# Reshaping a minibinder against ArsR1

The target is ArsR1, a bacterial transcriptional regulator of arsenic resistance: MKNASRLFKSLADETRLRILALLLAEEKLCVCDIMAALELPQSTVSRHLAQLKNAGWVDDRREGVWVYYSLVAADSPLRRELQAILERHLATEPVASADRQRLNGFGQGNRCA

The starting binder has 72 residues: NEEERDDRMGEIFLELYEMFKNKELDKIKKLIKEELKRDPELMIVIKIIVEFLKKKFPDSSDFEFDFEKVNQ

Predicted complex (target, then binder):
Amino acid sequence: MKNASRLFKSLADETRLRILALLLAEEKLCVCDIMAALELPQSTVSRHLAQLKNAGWVDDRREGVWVYYSLVAADSPLRRELQAILERHLATEPVASADRQRLNGFGQGNRCA
Amino acid sequence: NEEERDDRMGEIFLELYEMFKNKELDKIKKLIKEELKRDPELMIVIKIIVEFLKKKFPDSSDFEFDFEKVNQ
């Protein structure tokens, strides 16, 4: 129960929800992808990613010079159900749709600068 | 502020968890109304928590709440 509480605690913030919505739609993203999609500075995005990582929502992986973030694999019935619920509620949010549109446009350049 | 909101959400989850477990549905409605009046930005996460807890506690799955009327 403390693990579930930690997961929900991290969902109390709009920016963290927007990041999760992007990672539900994409296998992995670097910080600059998220910065471009959300139109937020690196310091803000990195802080929220650290909070999501500490809560158990995301992992990071270094691939060459880049660090990529992805959702932690949903390896329990609890986590799979929670992820499905999250996806349904976030899919209809206008802000999340706008973020995805910006991410798609940024993907033409496709670089963490 | 952000840290206070995060801490409050953790508390809200634990309170809702026990209320759903004990089928205290009127207390659930009261808590949700109070919290959304205090902080309307929590609506999305509270909706998610409620759906999750209804699935976890089928005896409380009849719980219904009109989120559209909370901030009148």

The site is mostly helical. The target's Phe8, Leu11, Ala12, Leu78, Ile85 and Leu86 form a nonpolar surface, bordered by charged residues including Lys9, Arg16, Glu81 and Arg88. The binder meets it with helices 1 and 3.

All structures and outcomes here come from computer prediction, with nothing measured in a lab. Each step makes substitutions in the working design, the best one so far.

## 1. F13W and I44M

Binder Phe13 lies against target Met1, Ala4, Ser5 and Phe8, and binder Ile44 against target Glu93. Will F13W and I44M let the modelled binder engage more strongly?

No, it is predicted to engage about as strongly, and neither is kept. The tryptophan finds no new partners, while the methionine adds target Leu17, His89 and Leu90 without an evident net benefit.

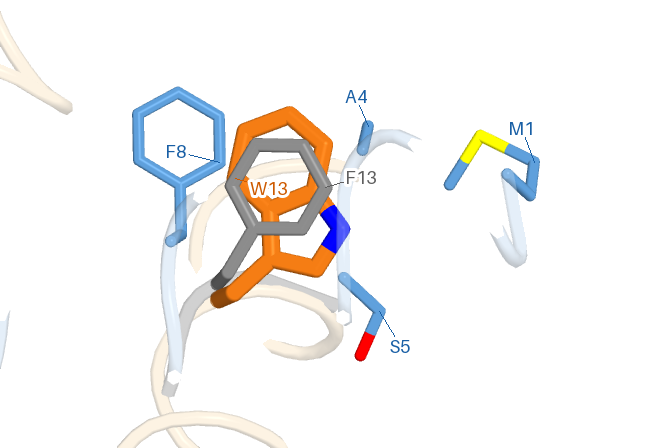
F13W beside target Met1, Ala4, Ser5 and Phe8, with the old side chain gray, the new one orange and target residues blue. Each close-up shows one of several predicted models, with close polar atoms joined by dashes; a bond that most other predictions lack is treated as absent in the text.

## 2. E41R, I48L and E51D

In helix 3, binder Glu41 has no steady partner, Ile48 touches target Ile85, Leu86 and His89, and binder Glu51 bonds with target Arg88 and His89. What's the verdict on E41R, I48L and E51D?

Favourable: predicted binding improves, and this becomes the working design. The leucine adds target Phe8, the shorter aspartate keeps both polar bonds and rests against target His89, and the arginine makes no lasting contact. A closer fit of helix 3 may explain the shared gain.

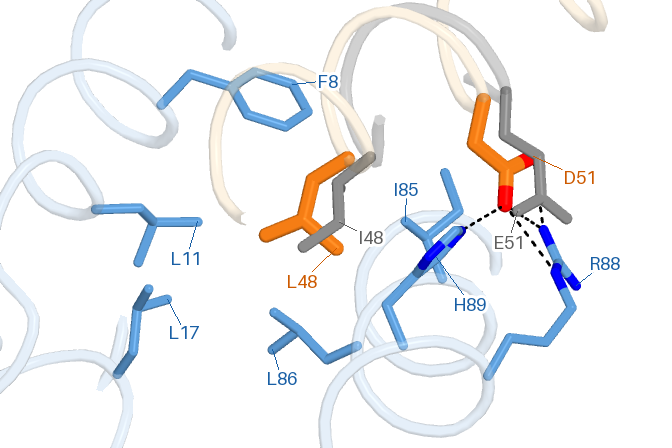
I48L and E51D among target Phe8, Ile85, Leu86, Arg88 and His89.

## 3. E2D, L14M and F52V

Binder Glu2 pairs with target Arg16 and Arg47, and binder Leu14 touches target Met1. Binder Phe52 nestles among target Ala4, Phe8, Leu78, Glu81, Leu82 and Ile85. Do E2D, L14M and F52V strengthen the predicted hold?

No, computed binding gets much weaker. The valine reaches only target Phe8 and Leu82, the aspartate loses target Arg16, and the methionine keeps the old contact. An underfilled pocket at binder position 52 is a likely contributor.

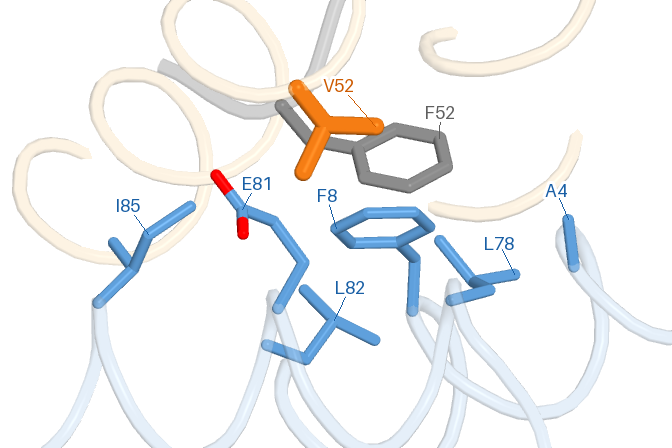
F52V with target Ala4, Phe8, Leu78, Glu81, Leu82 and Ile85.

## 4. L42Y, I44M and F52L

Binder Leu42 touches target Ala12, binder Ile44 meets target Leu17 and Glu93, and binder Phe52 fills its pocket. Which is predicted to bind more tightly, the L42Y, I44M and F52L variant or the working design?

The working design, by a wide predicted margin. The methionine extends its reach, but the tyrosine has no steady partner and the leucine loses target Ala4, Leu78 and Leu82. Being nonpolar may not be enough to replace the ring.

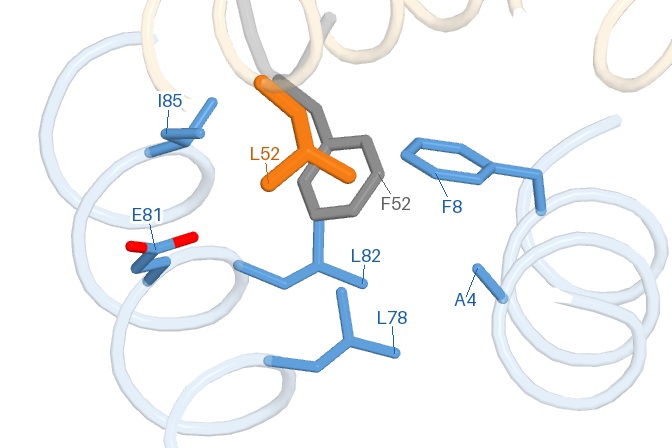
F52L amid target Ala4, Phe8, Leu78, Glu81, Leu82 and Ile85.

## 5. K37R and F52L

Binder Lys37, in helix 2, has no lasting target contact, whereas binder Phe52 sits between two target helices. What is the predicted binding consequence of K37R with F52L?

Decline. The computed drop is large. The leucine retains only target Phe8, Leu78 and Leu82. Since the arginine also stays clear of the target, losing the aromatic ring is the probable cause.

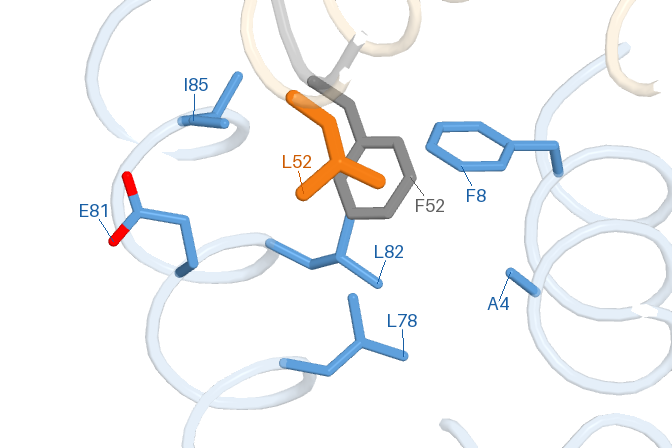
F52L near target Phe8, Leu78, Leu82 and Ile85.

## 6. M9A and I44M

Binder Met9 rests on target Lys9 and Ala12, and binder Ile44 on target Leu17 and Glu93. Will M9A and I44M make the modelled binder engage more strongly?

Yes, it is predicted to engage more strongly, and both join the working design. The alanine only grazes the target, the new methionine adds target Leu90, and binder Gly10 regains a backbone hydrogen bond to target Ser5. Less bulk may let helix 1 settle, though neither substitution is tested alone.

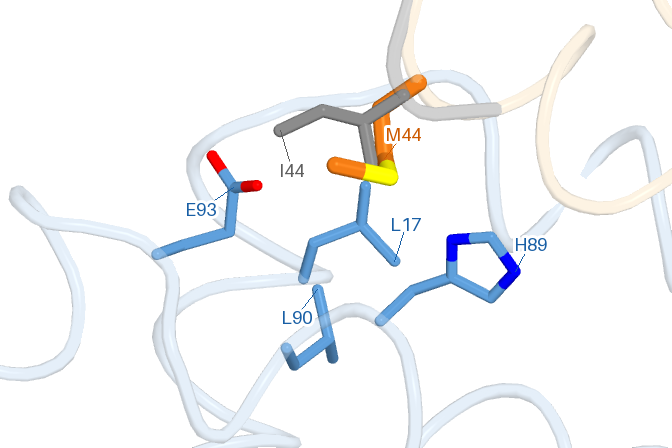
I44M beside target Leu17, His89, Leu90 and Glu93.

## 7. E2Q, E11L and K55Y

Binder Glu2 pairs with target Arg47 but lies near the target's like-charged Asp13. Binder Glu11 has no steady partner, and binder Lys55 brushes target Glu81. What's the verdict on E2Q, E11L and K55Y?

Neutral: predicted binding is about unchanged, so none is kept. The glutamine hydrogen-bonds to the target's Ala12 backbone, the tyrosine leans on target Glu81, and the leucine remains unengaged. Binder Arg5 loses its bonds to target Ala12 and Asp13, perhaps cancelling the gains.

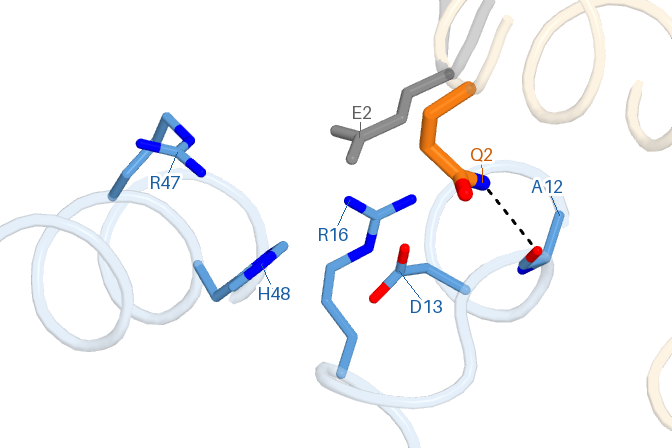
E2Q with target Ala12, Asp13, Arg16, Arg47 and His48.

## 8. D6N, A9S and K55L

Binder Asp6 forms a salt bridge with target Arg16, while binder Ala9 and Lys55 make only glancing contacts. Do D6N, A9S and K55L strengthen the computed hold?

No, predicted binding gets weaker. The salt bridge becomes a hydrogen bond, the serine bonds to the target's Phe8 backbone, and the leucine meets target Ile85. These additions may not repay the lost charge pair.

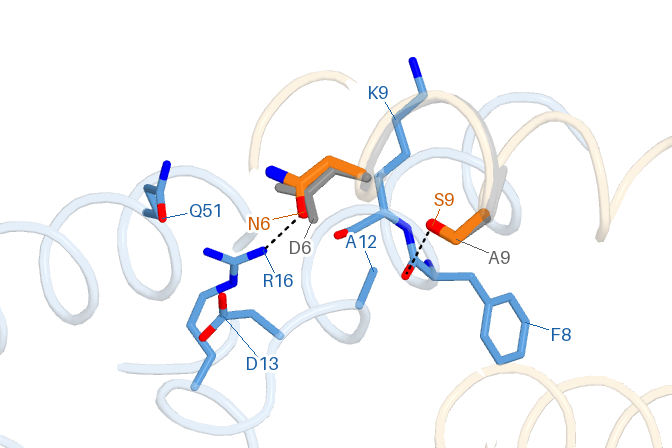
D6N and A9S near target Phe8, Lys9, Ala12 and Arg16.

## 9. V45A and F52D

Binder Val45 covers target Phe8, Leu11 and Ala12, and binder Phe52 contacts target Phe8, Leu78, Glu81 and Ile85. Which is expected to bind more tightly, the V45A and F52D variant or the working design?

The working design is predicted to bind far more tightly. The alanine scarcely reaches its neighbours, and the aspartate keeps only target Phe8 while approaching the target's negative Glu81. Lost packing and repulsion probably both contribute.

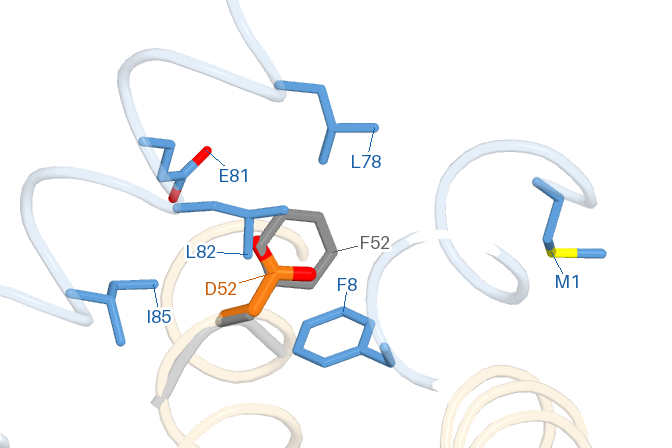
F52D among target Phe8, Leu78, Glu81 and Ile85.

## 10. V45W and D51T

Binder Val45 sits on the nonpolar patch, and binder Asp51 bonds with target Arg88 and His89. What verdict describes the predicted effect of V45W and D51T on binding?

Decline. The tryptophan keeps the valine's partners and hydrogen-bonds to the target's Phe8 backbone, but the threonine retains only target Ile85. The missing polar bonds could be responsible, as could the added bulk.

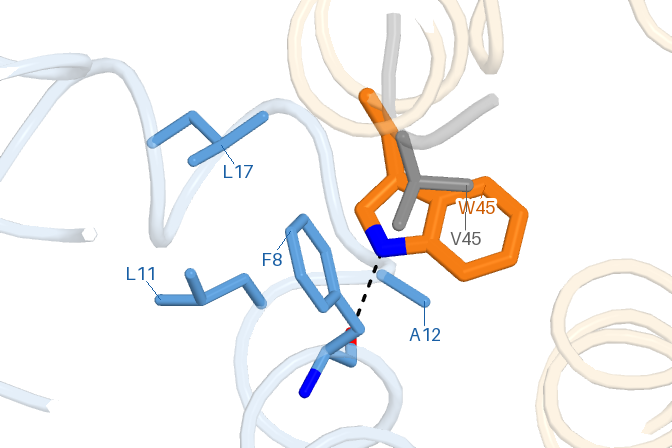
V45W beside target Phe8, Leu11, Ala12 and Leu17.

## 11. G10Y, V45F and L48E

Binder Gly10 bonds to target Ser5, binder Val45 covers the nonpolar patch, and binder Leu48 touches target Leu11, Ile85, Leu86 and His89. Will G10Y, V45F and L48E give stronger predicted engagement?

No, it is predicted to be far weaker. The binder cannot be placed reliably, so its new contacts are unknown. Large rings in tight spaces and a charge facing nonpolar residues are plausible causes.

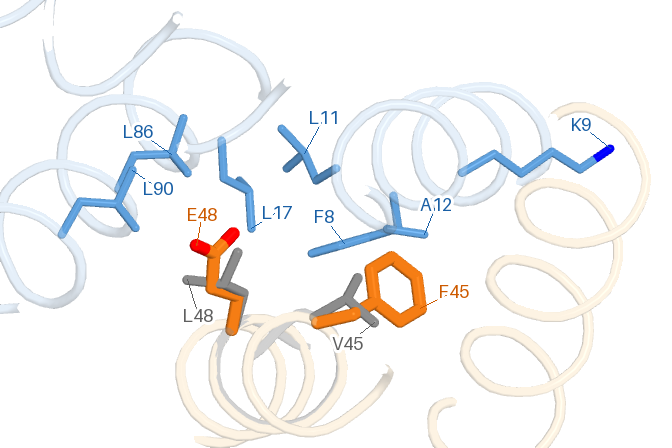
L48E and V45F laid onto the earlier design's pose, near target Phe8, Leu11, Ala12 and Leu86.

## 12. D7E and K55R

Binder Asp7 pairs with target Lys9, and binder Lys55 skims target Glu81. What's the verdict on D7E and K55R?

Neutral: computed binding hardly moves, and the working design stands. The glutamate preserves the salt bridge, while the arginine contacts target Glu81 but nears the target's positive Arg88. Both keep their charge, which may explain the tolerance.

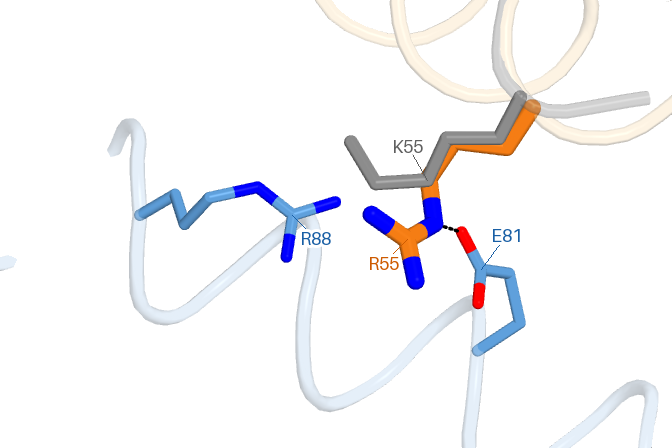
K55R with target Glu81 and Arg88.

## 13. M44W and V45D

Binder Met44 lies against target Leu17, Leu90 and Glu93, and binder Val45 against target Phe8, Leu11 and Ala12. Do M44W and V45D strengthen the modelled hold?

No, predicted binding gets much weaker, and no dependable arrangement emerges. Burying aspartate against a nonpolar surface is probably costly, and the tryptophan may crowd its neighbours.

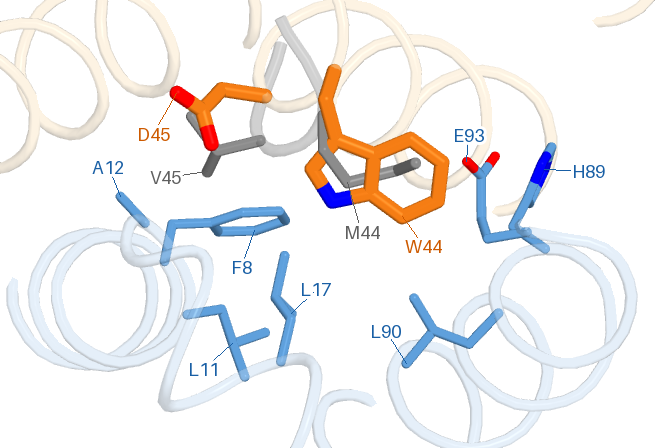
M44W and V45D with target Phe8, Leu11, Ala12, Leu17, Leu90 and Glu93.

## 14. E2N and L14F

Binder Glu2 pairs with target Arg47 close to target Asp13, and binder Leu14 touches target Ser5. Which is predicted to bind more tightly, the E2N and L14F variant or the working design?

Neither; they look equivalent in the prediction, so the working design stays. The asparagine sheds both an attraction and a repulsion, which may balance. The phenylalanine adds target Met1 and Lys2 with no apparent net gain.

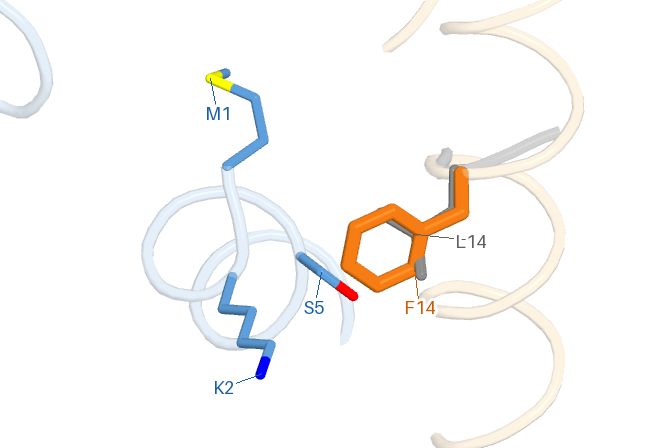
L14F beside target Met1, Lys2 and Ser5.

## 15. D6L, I49K and F52L

Binder Asp6 pairs with target Arg16, while binder Ile49 and Phe52 both touch target Phe8. What is the computed binding consequence of D6L, I49K and F52L?

Decline. The predicted loss is large, and the binder's placement is uncertain. F52L is already suspect from step 5, and removing an acid while putting lysine beside target Phe8 may compound it.

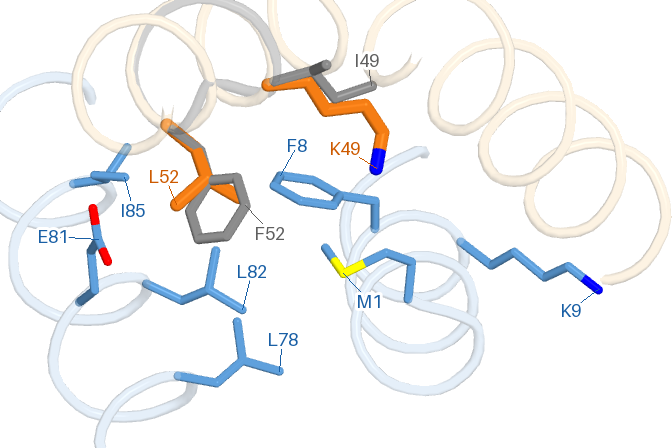
F52L and I49K laid onto the earlier design's pose, near target Phe8, Leu78, Leu82 and Ile85.

## 16. D7E and K37R

Binder Asp7 bridges to target Lys9, and binder Lys37 has no steady partner. Will D7E and K37R let the modelled binder engage more strongly?

No, it is expected to engage about as strongly, and neither is kept. The longer glutamate lies along target Lys9 and maintains the bridge, while the arginine finds no partner. As in step 12, either acid seems to serve.

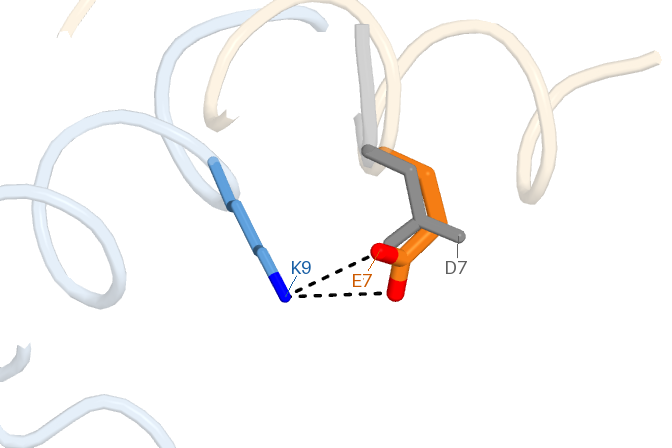
D7E beside target Lys9.

## 17. G10S, F13L and K47E

Binder Gly10 bonds to target Ser5, binder Phe13 covers the start of the target chain, and binder Lys47 brushes target His89. What's the verdict on G10S, F13L and K47E?

Unfavourable, with weaker predicted binding. The serine touches target Ser5 without the backbone bond, the leucine offers the same partners a smaller surface, and the glutamate approaches the target's like-charged Glu93. Any of these could contribute.

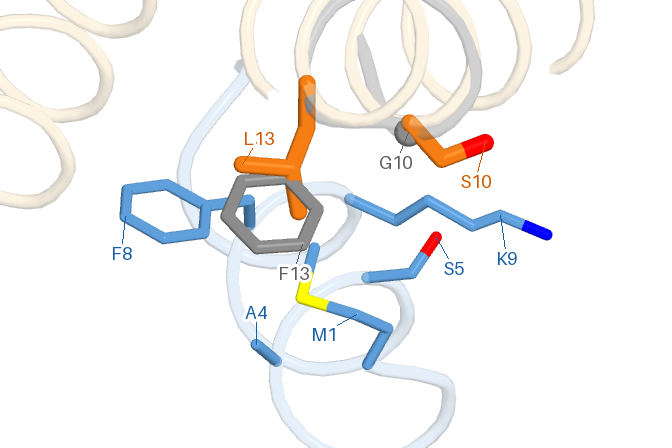
F13L and G10S with target Met1, Ala4, Ser5, Phe8 and Lys9.

## 18. R5P and I49V

Binder Arg5 hydrogen-bonds to the target's Ala12 backbone and pairs with target Asp13, while binder Ile49 touches target Phe8. Do R5P and I49V strengthen the predicted hold?

No, computed binding gets weaker. The valine still reaches target Phe8, but the proline merely grazes target Ala12. Losing the arginine's bonds is a likely reason, and proline may also disturb helix 1.

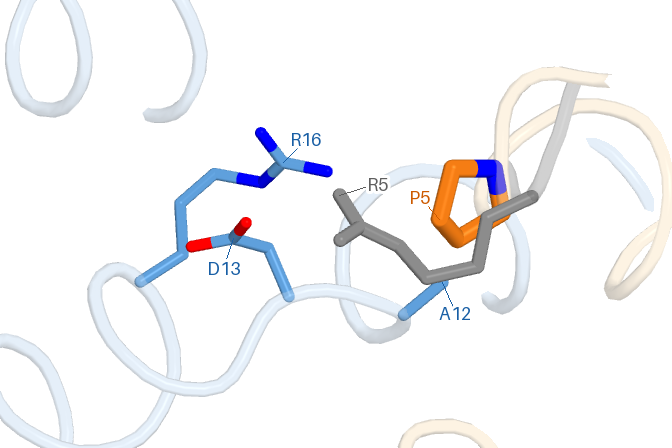
R5P near target Ala12, Asp13 and Arg16.

## Which design comes out best?

The working design from step 6 does. It carries M9A, E41R, I44M, I48L and E51D, and is predicted to bind far better than the start.

Its sequence is: NEEERDDRAGEIFLELYEMFKNKELDKIKKLIKEELKRDPRLMMVIKLIVDFLKKKFPDSSDFEFDFEKVNQ

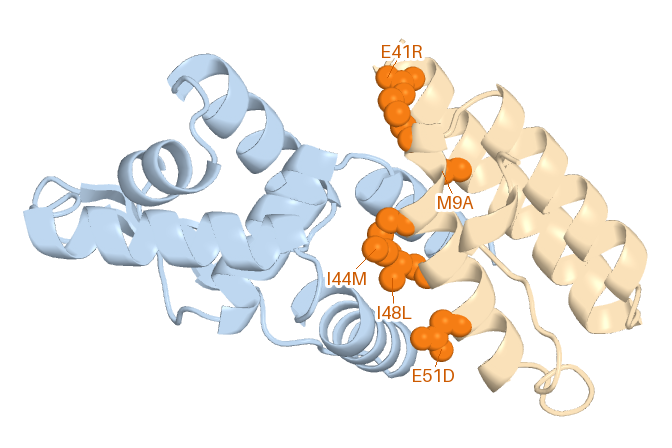
The final complex, with the target pale blue, the binder pale orange and side chains that differ from the start as orange spheres.

## What does ArsR1 want from a binder?

The predictions favor a nonpolar face on binder helix 3, formed by Met44, Val45, Leu48, Ile49 and Phe52. The case for an aromatic ring at 52 is the strongest, since every variant replacing it fares far worse. Position 45 appears to suit a medium-sized nonpolar side chain, although its replacements always come with other substitutions.

On binder helix 1, they favor small residues at 9 and 10 and an aromatic one at 13. Around this core, binder Arg5, Asp6, Asp7 and Asp51 complement target Asp13, Arg16, Lys9 and Arg88, respectively. Binder positions 2, 11, 14, 37 and 55 appear more forgiving.

The predictions argue against shrinking binder Phe52, placing charge at binder positions 45, 48, 49 or 52, and giving up the salt bridges at 5, 6 and 51. Extra contacts at the rim do not by themselves ensure better predicted binding.